# Fitting a nanobody to FliW

The target, flagellar assembly factor FliW from Bacillota: MLKIKTKYFGQIEIDENKIITFVSGIVGFESLKKFILIDHPGNEQIKWLQSVEEPNFALPLVDPLLFFPDYSPTVSKEYISPLKIQSLADAVVLCVLTVPQDLKVTVNLKAPIILNPIESLADQIIAENPEYKTKHPIKLLSDANEGR

The starting nanobody: EVQLVESGGGLVQPGGSLRLSCAASGFTIGSVGMSWVRQAPGKGLEWIGRITDGGTTRYNPSLKSLVTISRDNSKNTLYLQMNSLRAEDTATYYCARQVTIDTPDVITLYGRLDYWGQGTTVTVSS

Predicted starting complex, target first:
């Protein structure tokens, strides 16, 4: 077990075997290579991609199929091959949320994060689909009071 | 010709269970991915889950405890088991085939839902 500091979750203990290595990195933050996924308290649709290296860096992610059932990103094999995915059935695709002050939540369908969970390798890869943009509006389910 | 035919819908009481079937013809169900999607009256499409050609399942987390996707390749049939049904589960349920593009240069993740069944209606009411 490894202890890491996080800005929003405090000091947490993580399993080193669950650390995800980004091969090229996240656009704009390429020096950060080691991450872990943390479940969002009270909303199972959201996961946090927390840097193991930088406590202040974490990205909220969602499964895009929850909002766009026909999401089917087309990516260059040059950028996905370093992830060593043996079967596409094993790939995990997660998209970055943006939550601005006006609470008009959007999802980035243009640059999905693609994860090989068997090898614990990931990258953020640009989808070549012209219809996918960085800000697609969505509506999240309520965190605490969904019909209770 | 590709066809998907859903069946097994109907009226069920709250708390009940139901198994939907999706019979496929014109292709082998185990060779592609398949999804279940539903549409409640007056609402948009809601993804329920998928099964890959390798048999791996993934679910909408809000439904994960209530549903199970399976298939029987010998009958070329996809199934959706639903338990502990609630009034909000009233919807038309569709199965759909997913196909991918895999060329020397590019690859499609998940795949496009290219063929849909006509749907089967589930009504949860006392």
């Amino acid at each position: 077990m490894l202890k890491i500091k996080t800005k929003y979750f405090g000091q947490i203990e993580i399993d080193e075997n669950k650390i995800i290595t980004f091969v090229s990195g996240i656009v704009g933050f390429e020096s950060l290579k080691k991450f872990i996924l943390i479940d969002h308290p009270g909303n199972e649709q959201i996961k946090w991609l927390q840097s193991v290296e930088e406590p202040n860096f974490a990205l909220p992610l969602v499964d895009p199929l929850l909002f766009f059932p026909d999401y089917s990103p087309t990516v260059s094999k040059e950028y996905i091959s370093p992830l060593k995915i043996q079967s596409l059935a094993d790939a995990v695709v997660l998209c970055v949320l943006t939550v601005p002050q006006d609470l008009k939540v959007t999802v980035n369908l243009k640059a999905p994060i693609i994860l090989n969970p068997i090898e614990s390798l990931a990258d953020q890869i640009i989808a070549e689909n012209p219809e996918y943009k960085t800000k697609h509006p969505i509506k999240l389910l309520s965190d605490a009071n969904e019909g209770r | 010709e590709v066809q998907l035919v859903e069946s097994g819908g109907g009226l069920v009481q709250p708390g009940g269970s139901l198994r939907l079937s999706c019979a496929a013809s014109g292709f082998t169900i185990g060779s592609v991915g398949m999804s279940w999607v539903r549409q409640a009256p007056g609402k948009g499409l809601e993804w329920i889950g998928r099964i890959t050609d390798g048999g791996t399942t993934r679910y909408n987390p809000s439904l994960k405890s209530l549903v199970t996707i399976s298939r029987d390749n010998s009958k070329n049939t996809l199934y959706l088991q639903m338990n502990s049904l609630r009034a909000e589960d009233t919807a038309t349920y569709y199965c759909a085939r997913q196909v991918t593009i895999d060329t020397p240069d590019v690859i499609t993740l998940y795949g496009r839902l290219d063929y849909w069944g006509q749907g089967t209606t589930v009504t949860v009411s006392s």

The nanobody's CDR3 loop pairs backbone to backbone with FliW's P73, V75 and K77, beside a nonpolar target patch formed by I80, L88, V93 and I114. The nanobody's framework rests against FliW's L65, L66 and P69.

Numbering is sequential along each chain. Every structure and binding effect here is computed, not measured. Each design is compared with the working design, the best so far, which at first is the starting nanobody.

## CDR3 along the FliW strand

Does G111Y gain or lose affinity relative to the working design?

It loses a great deal of predicted affinity. G111 in CDR3 only brushes FliW's Y71 and S72, yet with tyrosine there the nanobody has no reliable modelled position on the target. The loop may need glycine's flexibility, or lack room for a ring.

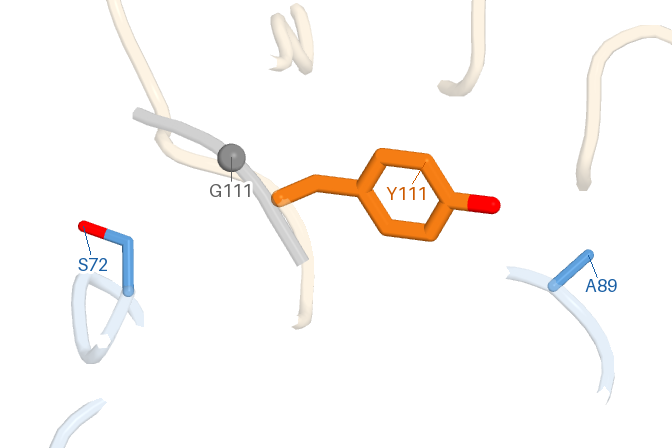
G111Y, with the old residue in gray, the new one in orange and FliW's S72 and A89 in blue. These views use one predicted model apiece and draw its polar contacts as dashes; a bond that most other predictions lack is treated as absent in the text.

Tighter or looser binding after R112Q?

Neither, really, in the prediction. Arginine and glutamine at this CDR3 position both just graze FliW's S72, so the positive charge seems to add little in this setting. The working design keeps R112.

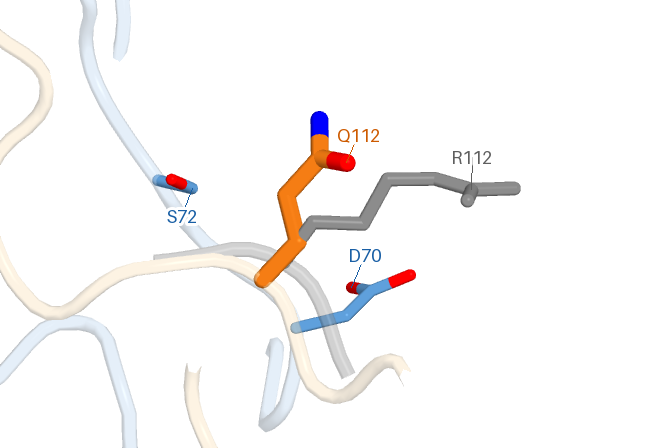
R112Q beside FliW's D70 and S72.

Does Y110N damage the interface?

No, it is predicted to benefit binding, and it joins the working design. Y110 in CDR3 lies against FliW's L65, Y71 and V93 and hydrogen-bonds to the V93 backbone. Asparagine still meets L65 and V93 but bonds to the Y71 backbone instead. A compact amide may fit between these residues more easily than a bulky ring.

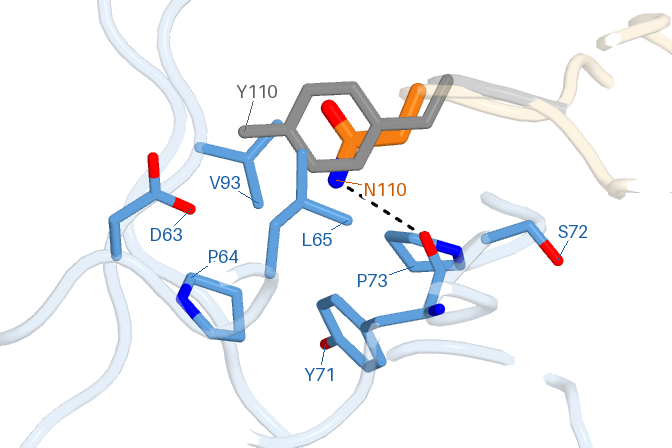
Y110N among FliW's L65, Y71, P73 and V93.

Gain, loss or no change from I107T?

No change in predicted binding, so I107 stays. Both residues pair with the backbone of FliW's V75 and rest against its K77, I80 and L88. Threonine branches as isoleucine does, which may be enough to preserve the fit.

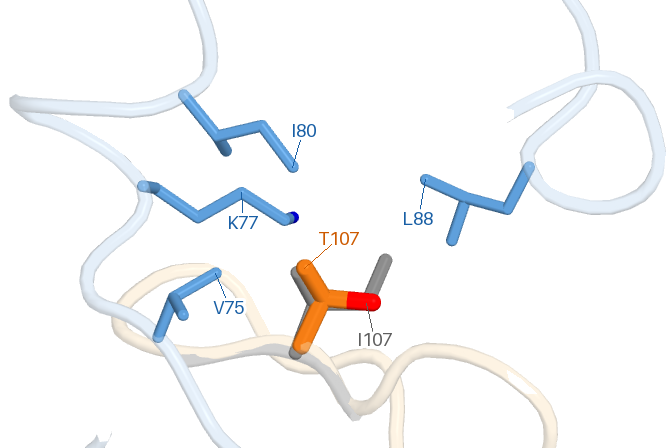
I107T with FliW's V75, K77, I80 and L88.

Does R112L give FliW a stronger partner than the working design?

No, a much weaker one is predicted. R112 makes only glancing contact with FliW's D70 and S72, but the leucine design yields no trustworthy complex. Those light contacts do not explain the loss. Since glutamine is tolerated, the position may need a polar side chain.

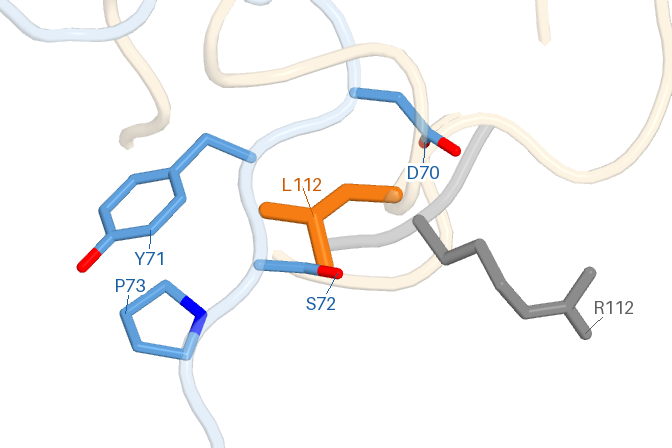
R112L laid onto the earlier design's pose, near FliW's D70, Y71, S72 and P73.

Should I expect V99N to boost binding?

Yes, a boost is predicted, and the change is carried forward. V99, early in CDR3, has no lasting contact with FliW, and asparagine only just reaches its S72. However, the nanobody's L109, G111 and R112 all gain backbone hydrogen bonds to S72. The benefit therefore looks indirect, perhaps arising from a better-seated loop.

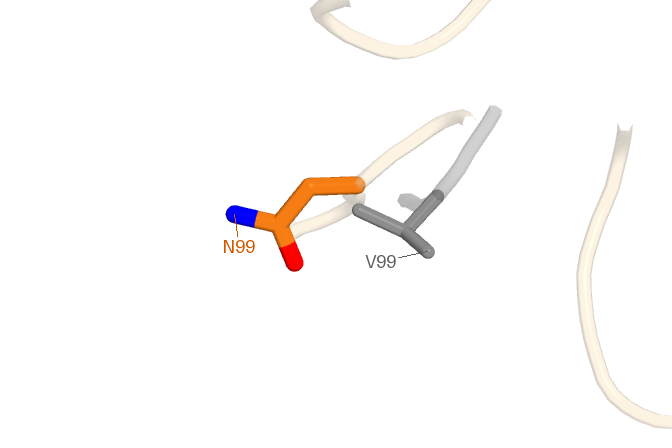
V99N, with no FliW residue close enough to be drawn.

Does the L109I design gain or lose affinity?

It loses predicted affinity by a wide margin. Both residues make backbone hydrogen bonds to FliW's S72 and P73 and nestle against its P73, I80, V93 and I114, so the contacts do not account for the drop. Isoleucine branches closer to the backbone, and that shape may suit the nonpolar patch less well.

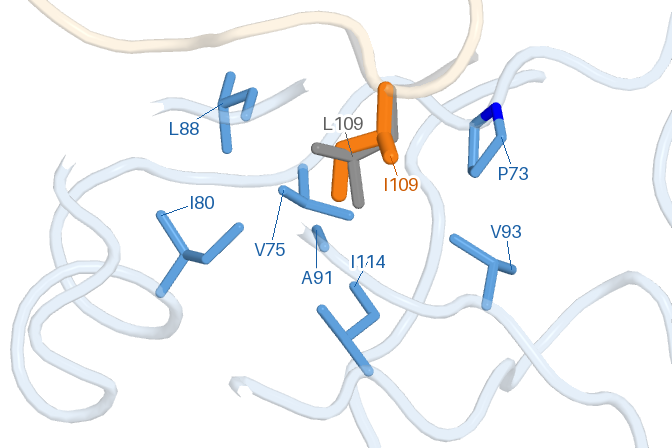
L109I among FliW's P73, I80, L88, V93 and I114.

## CDR2 and CDR3 around FliW's D63 to T74

Tighter or looser binding after L113N?

Far looser, as modelled. L113 in CDR3 leans on FliW's P69 and D70 and makes a backbone hydrogen bond to D70. Asparagine keeps that bond but gives up the packing, and the nanobody's L109, G111 and R112 lose their bonds to FliW's S72. The nonpolar leucine probably braces this whole stretch of loop.

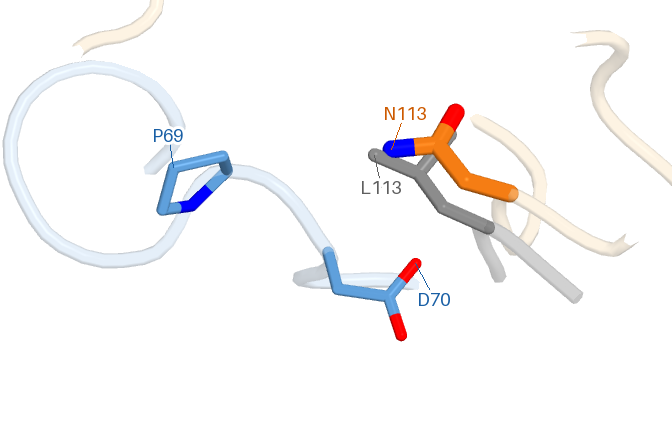
L113N next to FliW's P69 and D70.

Does R58T damage the interface?

Yes, predicted binding suffers badly. R58 in CDR2 forms a salt bridge with FliW's D63, whereas threonine makes no consistent contact with the target. A short, neutral side chain offers neither the reach nor the charge to pair with that aspartate, which likely explains the loss.

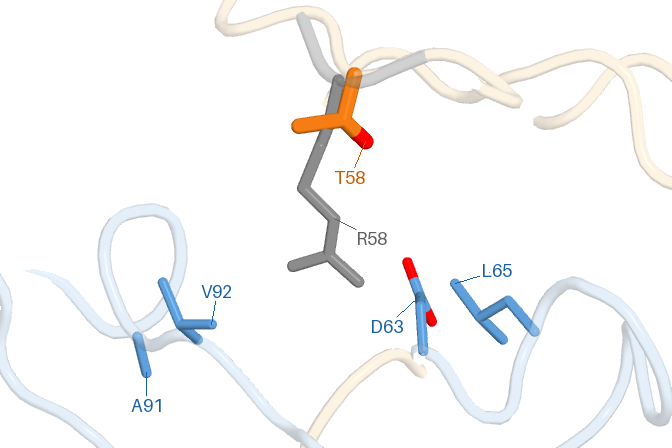
R58T with FliW's D63, L65, A91 and V92.

Gain, loss or no change from R112P?

A large predicted loss. In the present working design, R112 forms salt bridges with FliW's D70 and E131 and a backbone hydrogen bond to its S72. Proline merely rests on S72, and the nanobody's L109 also loses its bond to that serine. Proline has no charge, lacks a backbone NH and stiffens the loop, and any of these could contribute.

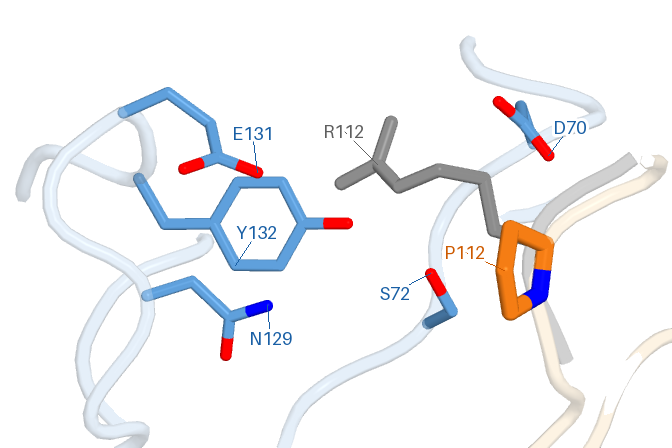
R112P near FliW's D70, S72 and E131.

Does T108S give FliW a stronger partner?

Yes, a stronger one is predicted, and S108 enters the working design. T108 in CDR3 sits against FliW's S72 and hydrogen-bonds to its T74, while serine only skims the target's S72, P73, T74 and L88. Lighter contacts do not explain a gain. Possibly, shedding the methyl group lets the neighbouring loop residues settle more comfortably.

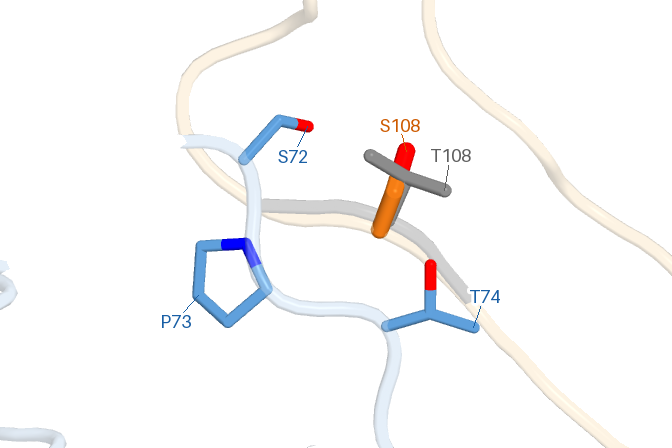
T108S alongside FliW's S72, P73 and T74.

Should I expect G111H to boost binding?

No, expect a steep decline in predicted binding. G111 now makes a backbone hydrogen bond to FliW's S72, and with histidine no dependable bound arrangement emerges. As with tyrosine, a ring may crowd the loop or disturb a backbone shape that glycine adopts easily.

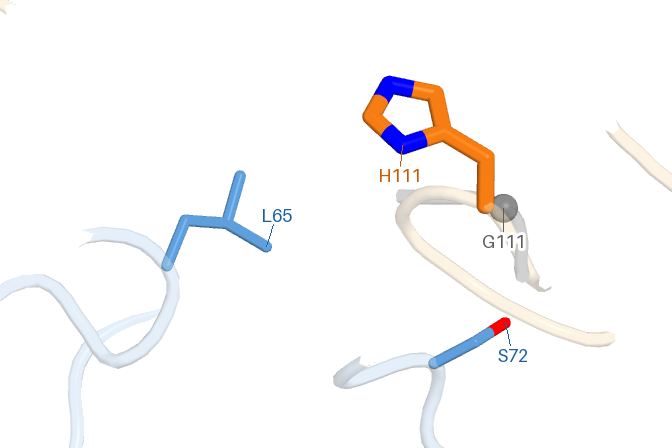
G111H with FliW's L65 and S72.

Does S108L gain or lose affinity relative to the working design?

It loses heavily in computed affinity. Serine lightly touches FliW's S72 through T74 and L88, but the leucine design cannot be placed on the target with any certainty. With serine ahead of threonine and leucine far behind serine, the position appears to prefer a small polar residue.

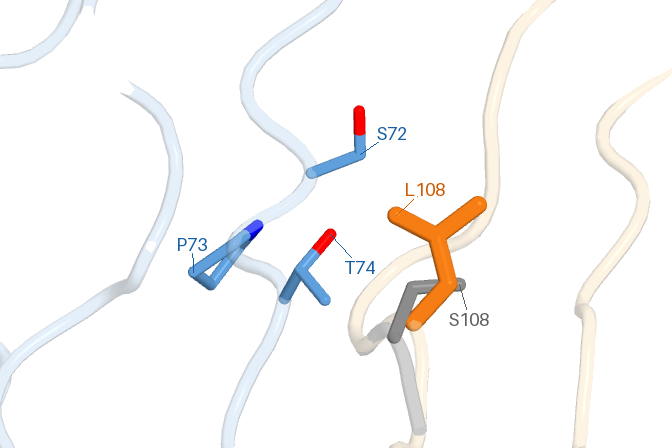
S108L beside FliW's S72, P73 and T74.

Tighter or looser binding after G111L?

Much looser, by prediction. Glycine's backbone bonds to FliW's S72, whereas leucine leaves the modelled complex too uncertain to read contacts from. Leucine has no ring, so the likelier problem it shares with tyrosine and histidine is added bulk or the loss of glycine's backbone freedom.

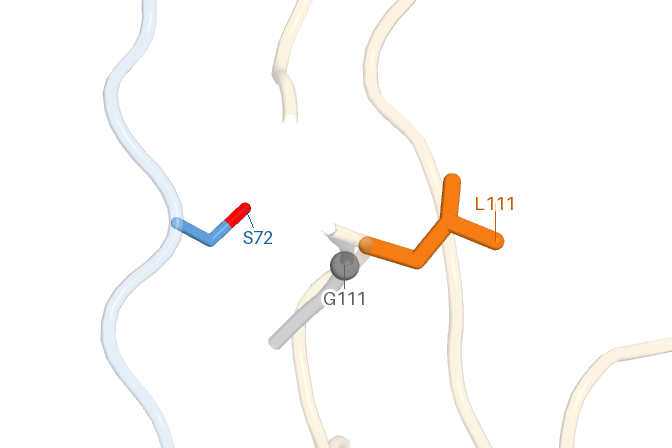
G111L next to FliW's S72.

## The contacts near FliW's K77 and D63

Does V106Q damage the interface?

No, binding is expected to hold. V106 in CDR3 lies against FliW's T74 and V75. Glutamine keeps the T74 contact and trades the other for a hydrogen bond to the target's E128. The exchange seems about even, and the working design retains valine.

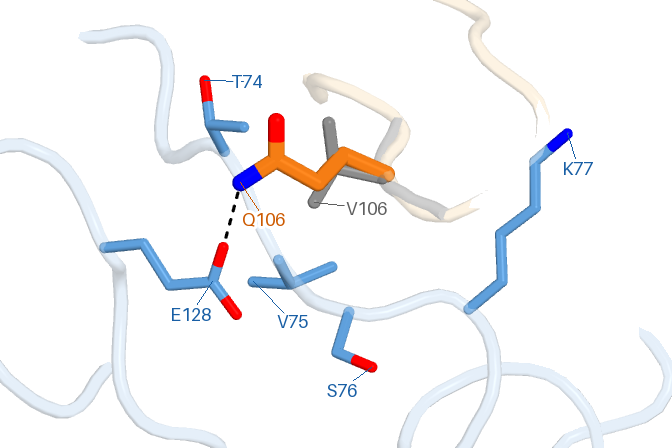
V106Q with FliW's T74, V75 and E128.

Gain, loss or no change from R58V?

A large loss is computed. The salt bridge from CDR2 to FliW's D63 disappears, and valine finds no lasting partner on the target. Polar threonine and nonpolar valine fare alike, which points to arginine's length and charge as what matters.

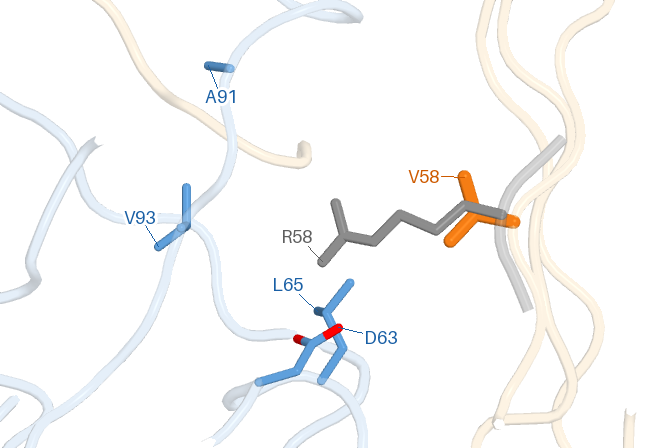
R58V near FliW's D63, L65, A91 and V93.

Does D105G give FliW a stronger partner?

No, an equivalent one is predicted, so D105 stays. This CDR3 residue pairs with FliW's K77 through the backbone, which glycine can also do. Elsewhere, the nanobody's P61 and E88 gain packing against FliW's L66 and R148, respectively. Meanwhile, its R112 loses the bond to the target's S72, and its L113 no longer presses on D70 of FliW. These shifts may cancel out.

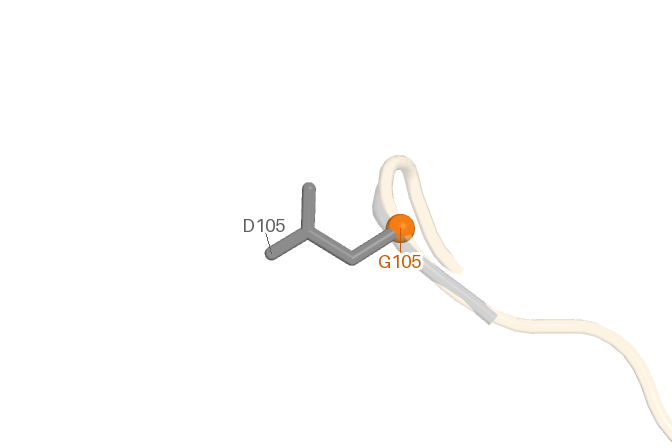
D105G, with no FliW residue near enough to be shown.

## The whole interface

The best design overall carries V99N/Y110N/T108S and is predicted to bind far better than the starting nanobody, with a confidently modelled interface.

Its sequence: EVQLVESGGGLVQPGGSLRLSCAASGFTIGSVGMSWVRQAPGKGLEWIGRITDGGTTRYNPSLKSLVTISRDNSKNTLYLQMNSLRAEDTATYYCARQNTIDTPDVISLNGRLDYWGQGTTVTVSS

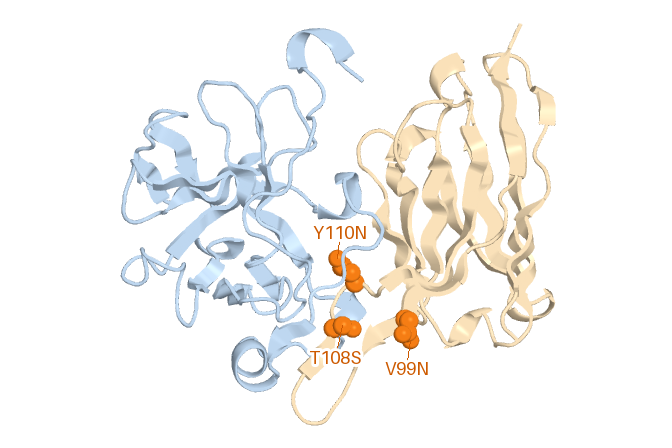
The whole final complex, with FliW in pale blue, the nanobody in pale orange and the side chains of V99N/Y110N/T108S as orange spheres.

What does FliW want from a binder?

The predictions favor a CDR3 whose backbone follows the target from D70 to K77. Nanobody positions 105, 107 and 109 pair with FliW's K77, V75 and P73, while 109, 111 and 112 bond to its S72. Leucine is preferred at 109, in the target's nonpolar patch, and at 113, against its P69. Outside CDR3, the predictions favor arginine at 58 to reach FliW's D63. Framework W47 covers the target's L65, L66 and P69, although no design tests it.

Within the loop, they favor compact polar residues, with asparagine at 99 and 110 and serine at 108, along with glycine at 111. Position 112 suits a long polar side chain. Arginine there reaches FliW's D70 and E131 in the best design, and glutamine is tested only in a design without those salt bridges. Positions 105, 106 and 107 look more forgiving, accepting glycine, glutamine and threonine, respectively.

The predictions argue against bulky residues at 108 or 111, isoleucine at 109, leucine or proline at 112, asparagine at 113, and short, neutral side chains at 58.